Side-chain swaps in a minibinder against a bacterial restriction endonuclease

The starting design is a 68-residue minibinder that rests its loops, a strand and the beginning of a helix against a bacterial restriction endonuclease. All structures and outcomes here are computed rather than measured, with each effect judged by comparing predicted interfaces.

Target: MNNFQRDDAISNAHVGRDFEEAALKYFEEQHVRIGKEVSLPVGVGERKKHHVFDLGSTVDGEKLIVECKSHKWTSGGNVPSAKVTVWNEAMYYFLLTPEDYRKVFFLLRDYSERRGETLGEYYIRRYGHLIPEDVEMMEYDEKDGSVRLLPLI

Starting design: MNKALSRELLAEFDVELEGKPRRIEIFRLYTARGTRLSAFVTHDGRRREAFGYLFYLELAEKHRERNR

Here is the predicted structure of the unmutated complex.
């Protein structure tokens, strides 16, 4: 059960905005001067292009970028492979961002009874080798608004 | 995650936030790319690096001035 589905049909844009607002509220409560759509130049070489992270701060001493993902298991309880690709893309952008930025991957808790793990835990288990070591994986539980840090393997 | 090679404690104090005791620690962290300041907050024995470090740095300055 997820609280970001208020009716039978919630648009993807609407669900994503609601989750971003939940993340924004969390970081504001953590006393961060956080903003939306933080643009930074990234790239593997000298040629850089701007990439927009969902939330963050460029304030010296509080440098932070956050990617918010409200994806869930498929309706059949299977791996949402197209969404996992989007998560891998986010990790690559984090890898290319300067080390003086704290990096948070802020994801929605979605537990699978059949698998015995959340989607976030599954991702870490299967794709942990793609997660940069300075990325913090934070899992938001929409039932009570709590956030937990997922340990990396 | 933890990228610090070493750290230097600059300030340490207790405060009550939202009716609960918190231990605040301000560190200078030495990393492969230089140094940065950070705040750590301990609540119920669980310690984590704070995101709003400037808030805690200001709190540390007030605490230091009060107990000078």
């Amino acid at each position: 059960m997820n609280n970001f589905q208020r009716d039978d049909a919630i648009s993807n844009a609407h669900v994503g905005r609601d989750f971003e607002e939940a993340a924004l509220k969390y970081f504001e409560e953590q006393h961060v001067r956080i903003g939306k759509e933080v643009s930074l130049p990234v790239g593997v070489g000298e040629r850089k292009k701007h990439h927009v992270f969902d939330l963050g701060s460029t304030v010296d001493g509080e440098k932070l970028i956050v990617e918010c993902k409200s994806h869930k298991w498929t309706s059949g309880g299977n791996v949402p492979s197209a969404k996992v690709t989007v998560w891998n893309e986010a990790m690559y952008y984090f890898l290319l961002t300067p080390e003086d930025y704290r990096k948070v991957f802020f994801l929605l808790r979605d537990y699978s009874e059949r698998r015995g793990e959340t989607l976030g835990e599954y991702y870490i288990r299967r794709y942990g080798h793609l997660i940069p070591e300075d990325v913090e994986m934070m899992e938001y539980d929409e039932k009570d608004g709590s956030v937990r840090l997922l340990p990396l393997i | 995650m933890n990228k610090a090679l070493s750290r230097e404690l600059l300030a340490e104090f207790d405060v009550e936030l939202e009716g609960k005791p918190r231990r605040i620690e301000i560190f200078r962290l030495y990393t492969a790319r230089g140094t940065r300041l950070s705040a750590f907050v301990t609540h119920d024995g669980r310690r984590r690096e704070a995101f709003g470090y400037l808030f805690y740095l200001e709190l540390a300055e007030k605490h230091r001035e009060r107990n000078r």

Binder F51 reaches from a loop into a largely hydrophobic pocket formed by target F27, Q30, L64, R102, V104 and M138. On the binder helix, Y53, L54 and F55 meet target G61, E62 and H31, respectively, while binder K3 and R33 form salt bridges with target E133 and E99. Every swap is made in the binder, on the best design so far, called the incumbent.

The first design carries F55Q and is a poorer predicted binder than the start. F55 lies against target H31, a ring-to-ring contact that glutamine probably cannot replace, although the variant cannot be placed reliably on the target.

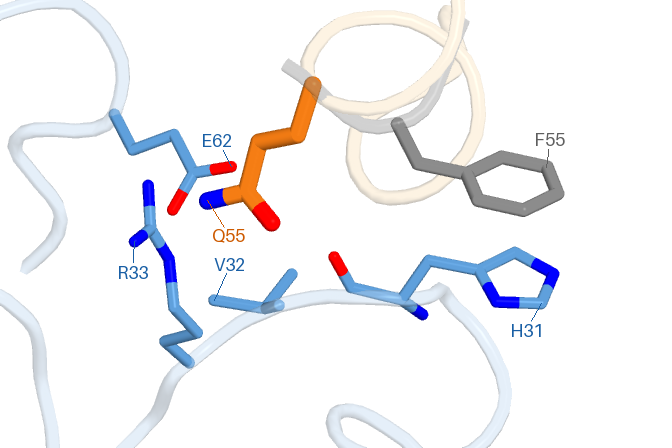
F55Q overlaid on the earlier pose near target H31 and R33, with the old side chain gray, the new one orange and target residues blue. The close-ups each come from a single predicted structure, whose polar contacts are dashed; a bond that most other predictions lack is treated as absent in the text.

Combining F51Y with F55Q also ranks worse than the start. Tyrosine would bring a hydroxyl into the mostly nonpolar pocket, but the binding geometry is uncertain, and F55Q alone is already unfavorable, so the tyrosine's share is unknown.

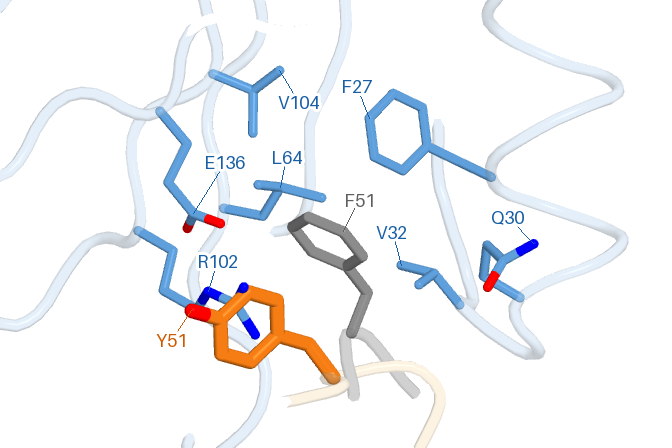
F51Y overlaid on the earlier pose, among target F27, L64 and V104.

With M1E and F51S, predicted affinity is lower. Serine would leave much of the pocket empty, and glutamate would put a negative charge where M1 touches target E133. Either could contribute, and the model offers no dependable arrangement to inspect.

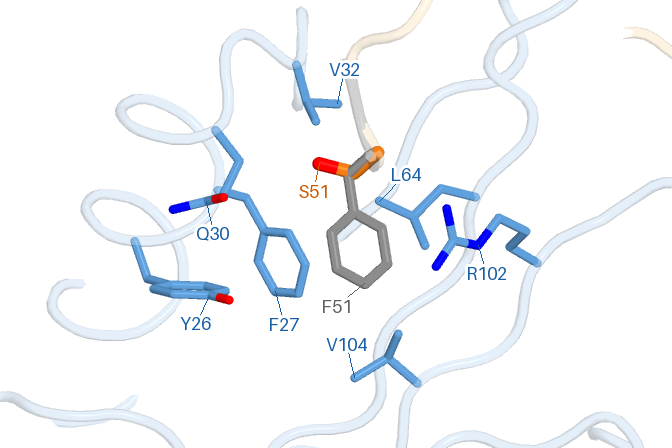
F51S overlaid on the earlier pose, with target F27, V32 and L64.

Y53I gives a better predicted binder and becomes the incumbent. Isoleucine sits against target G61, as tyrosine does, while the binder shifts position. A more compact side chain may let the helix settle differently, but the contact itself does not explain the gain.

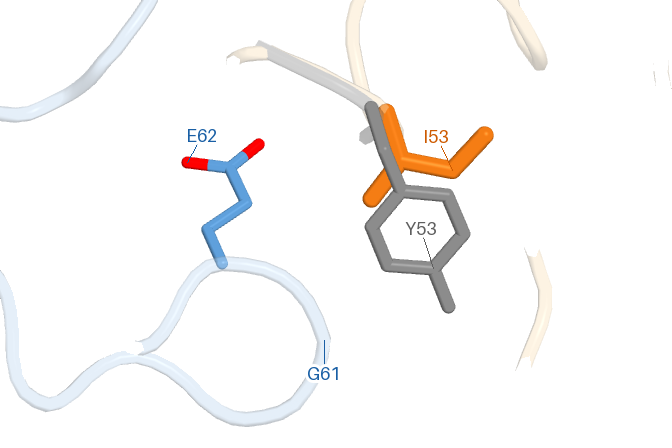
Y53I beside target G61 and E62.

Adding N2R and T31F makes predicted affinity far higher, and both loop swaps are carried forward. Where N2 only grazes target E99, R2 lies along E99, E133 and D134 and forms salt bridges with E99 and D134, despite the nearby positive charge of target K103. T31 has no lasting partner, whereas F31 rests on target E99 and D100. The binder shifts again, gaining hydrogen bonds from its T35 to target K63 and from its R36 to the backbone of target D100, while giving up contacts from F51 to target Q30 and Y56 to target H31. Charge pairing and a broad ring both plausibly suit these acidic loops, but this design does not separate their effects.

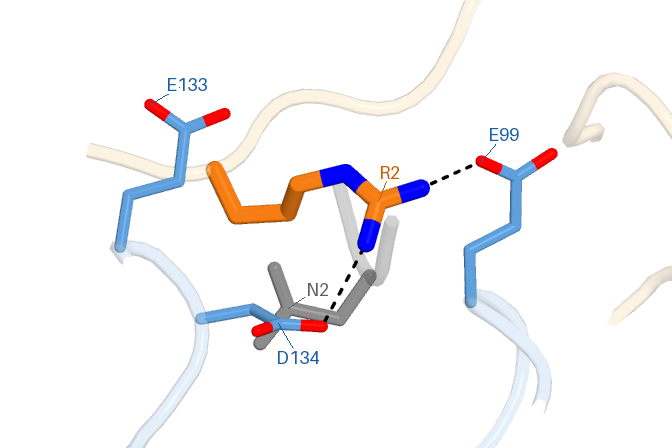
N2R near target E99, E133 and D134, with the old binder overlaid on the new pose.

The design with E49W and F51L is expected to be a much weaker binder than this incumbent. On its strand, E49 makes a salt bridge and a backbone hydrogen bond with target R102, which tryptophan merely brushes. L51 keeps target F27 and M138 and picks up Y26 and Q30, but loses V32, L64, R102 and V104. Both the lost charge pair and the poorer filling of the pocket may matter.

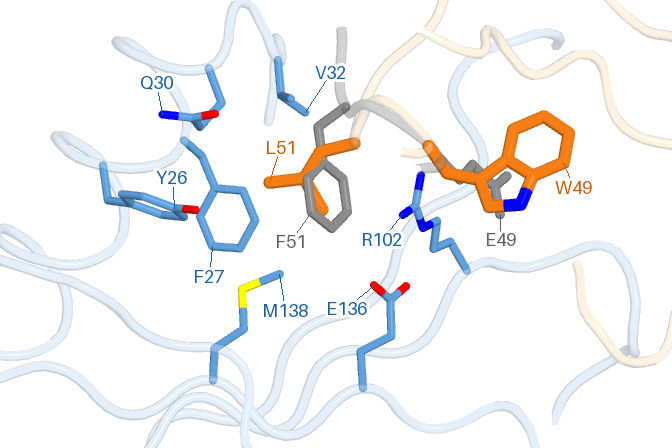
F51L and E49W with target F27, R102 and M138.

A32L together with F51R ranks far worse, and no trustworthy complex emerges. In the incumbent, loop residue A32 hydrogen bonds through its backbone to target E99. Leucine could in principle do the same, so suspicion falls on placing a positive charge in the pocket beside target R102, though neither swap is isolated.

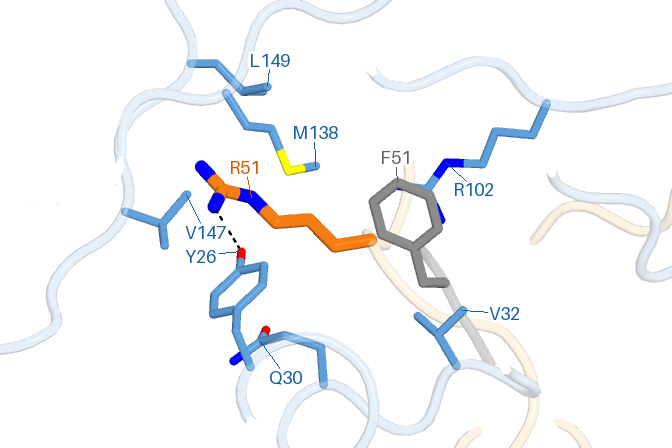
F51R with target Y26, V32, R102 and M138.

F51E alone is predicted to be strongly deleterious, leaving the binder's placement unresolved. Glutamate might seem a partner for target R102, but the result suggests that the pocket needs nonpolar bulk more than a complementary charge.

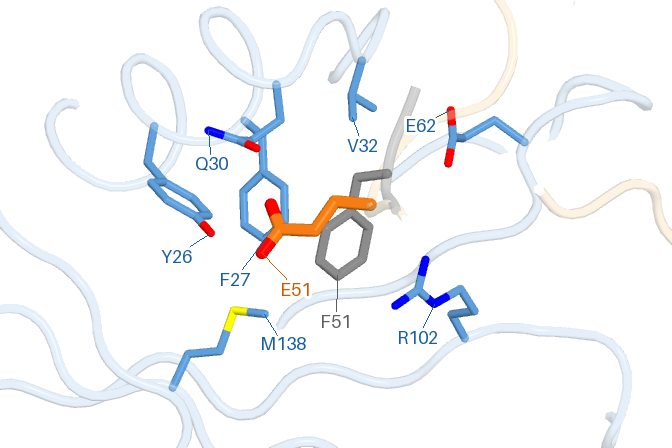
F51E overlaid on the earlier pose, near target F27, R102 and M138.

Swapping in R2M and R36A yields a far poorer predicted binder with no well-defined position. Methionine cannot make the salt bridges from R2 to target E99 and D134. Alanine lacks the reach of R36, which extends from a strand to the backbone of target D100 and leans on target R102 despite their like charges. At least one of these binder arginines appears important.

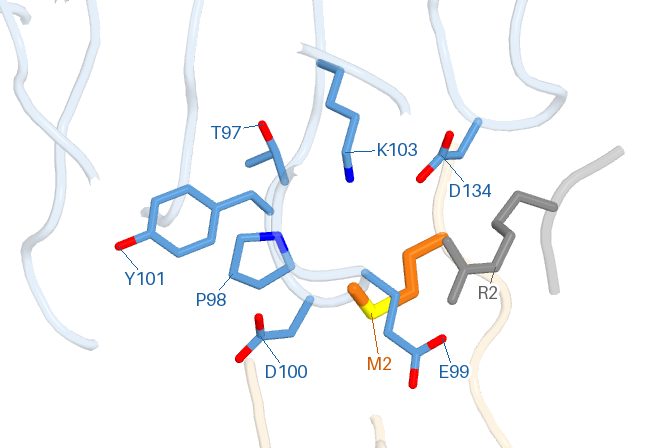
R2M overlaid on the earlier pose, near target E99, K103 and D134.

For I53K, predicted affinity is lower. Lysine retains the contacts with target G61 and E62 and adds a salt bridge to E62. Elsewhere, binder R2 gains a hydrogen bond to the backbone of target F94, while R36 loses its bond to target D100. That loss may offset the gains, and an extra salt bridge evidently does not guarantee a better ranking.

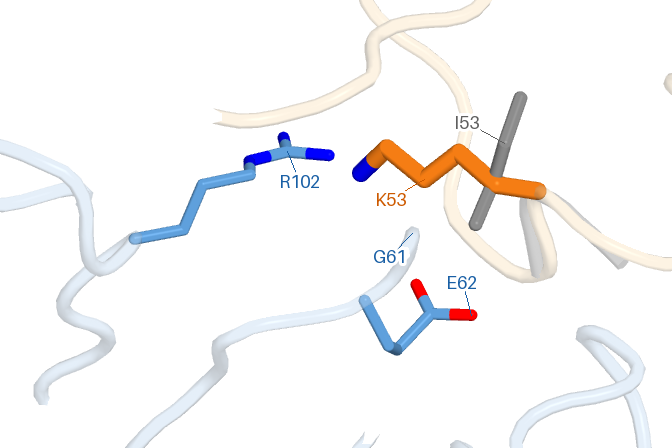
I53K with target G61, E62 and R102.

A32E is predicted to be neutral and is not kept. The backbone hydrogen bond to target E99 survives, although the new carboxylate lies near that residue's negative charge. The main chain seems to do the work here.

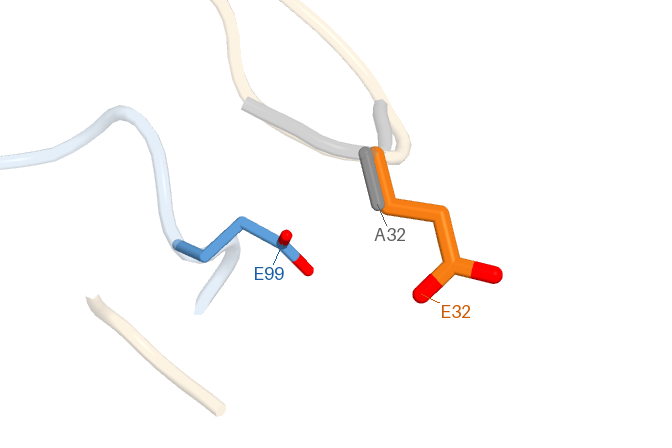
A32E beside target E99.

The F31V design ranks far worse. Valine loses the ring's hold on target E99 and D100, the binder shifts, and the hydrogen bonds from T35 to target K63 and from R36 to target D100 disappear, as does the contact of R36 with target R102. This single swap shows that F31 matters to the prediction in its own right, perhaps by steadying the neighboring strand.

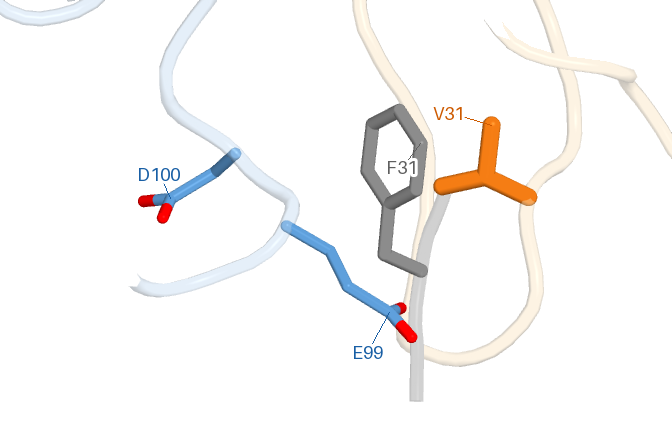
F31V beside target E99 and D100.

With F51W, the design is expected to be a much weaker binder. Tryptophan touches all of phenylalanine's partners, plus target Q30 and E136, so lost contacts cannot explain the result. The larger ring may simply fit the pocket less comfortably.

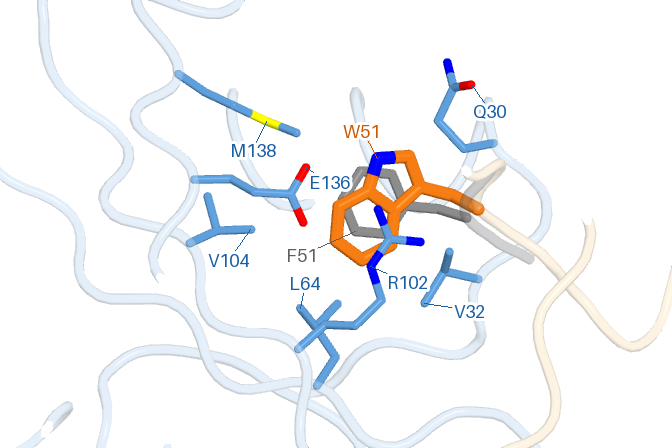
F51W among target Q30, L64, V104, E136 and M138.

T35S with L57I leaves predicted affinity about the same, and the incumbent stays. Serine preserves the strand's backbone hydrogen bonds to target K63 and D100, suggesting that threonine's methyl group is dispensable. Binder position 57, on the helix, makes no sustained contact with the target in either form.

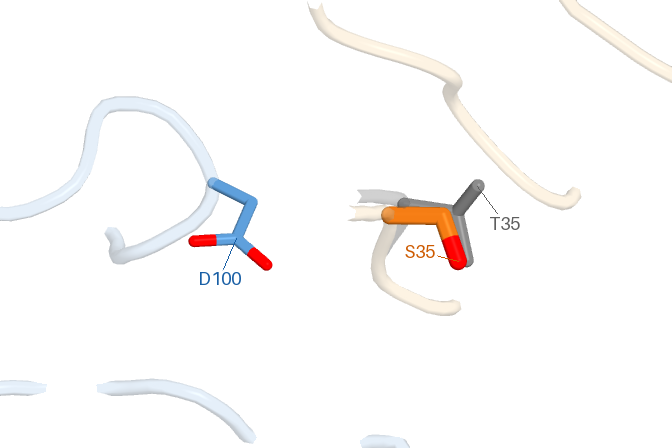
T35S beside target D100.

The pair T35Y and R36W is predicted to be strongly deleterious. Y35 loses the hydrogen bonds to target K63 and D100, and W36 touches D100 without the bond that arginine makes. Binder F31 also comes away from target E99 and D100. Added bulk at one or both strand positions may pry this region off the target.

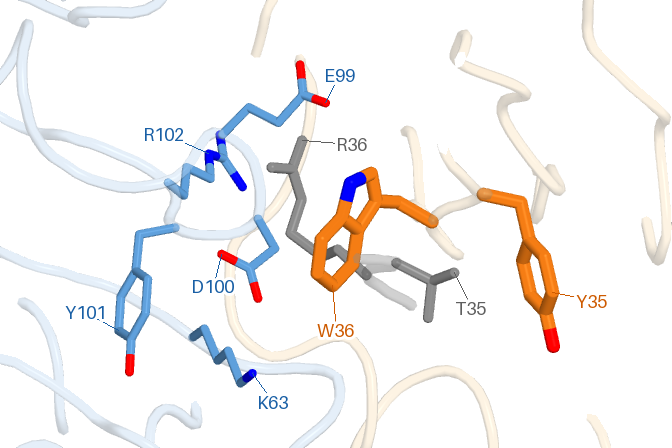
R36W and T35Y with target K63, E99, D100 and R102.

T35S with L54D ranks about level with the incumbent and is not adopted. S35 again keeps its backbone hydrogen bonds. On the helix, L54 rests against target R33, whereas aspartate only skims target V59, so the leucine contact seems to contribute little.

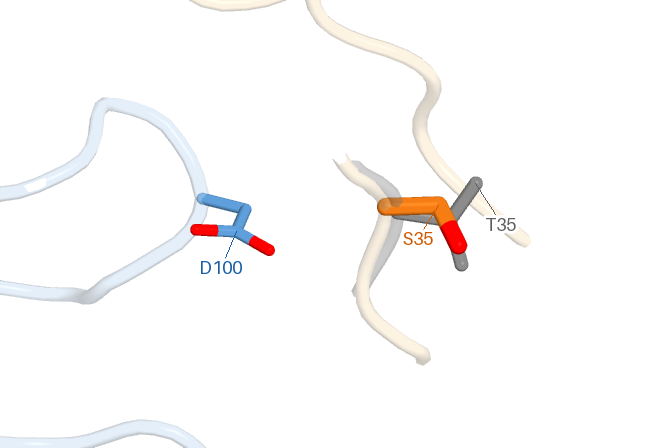
T35S with target D100.

The best design overall carries N2R, T31F and Y53I. It is a far better predicted binder than the start, and its interface is modelled with confidence.

Final design: MRKALSRELLAEFDVELEGKPRRIEIFRLYFARGTRLSAFVTHDGRRREAFGILFYLELAEKHRERNR

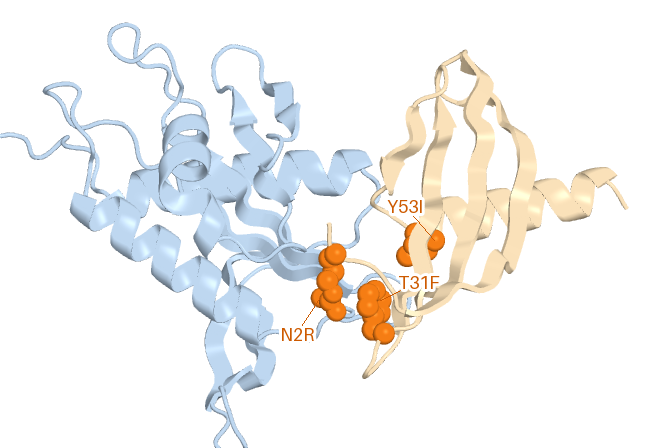
The final complex, with the target pale blue, the binder pale orange and the side chains changed by N2R, T31F and Y53I as orange spheres.

The predictions favor a binder that engages both the target's hydrophobic pocket and its acidic loops. For the pocket lined by target F27, V32, L64, V104 and M138, they prefer phenylalanine at binder position 51. Glutamate and tryptophan each rank far worse, and tyrosine, serine, leucine and arginine appear only in paired swaps that also lose ground. At the acidic loops, they favor an aromatic ring at binder position 31 over target E99 and D100 and, on the evidence of paired swaps, arginines at positions 2 and 36. Binder E49 supplies a matching charge for target R102, though it is never varied alone.

On the binder helix, isoleucine is preferred to tyrosine or lysine at position 53, and phenylalanine to glutamine at 55. Positions 32, 54 and 57 appear more permissive, and 35 accepts threonine or serine. The changes to avoid are charge or extra bulk at 51, a small side chain at 31, large aromatics at 35 and 36 together, and the joint removal of R2 and R36.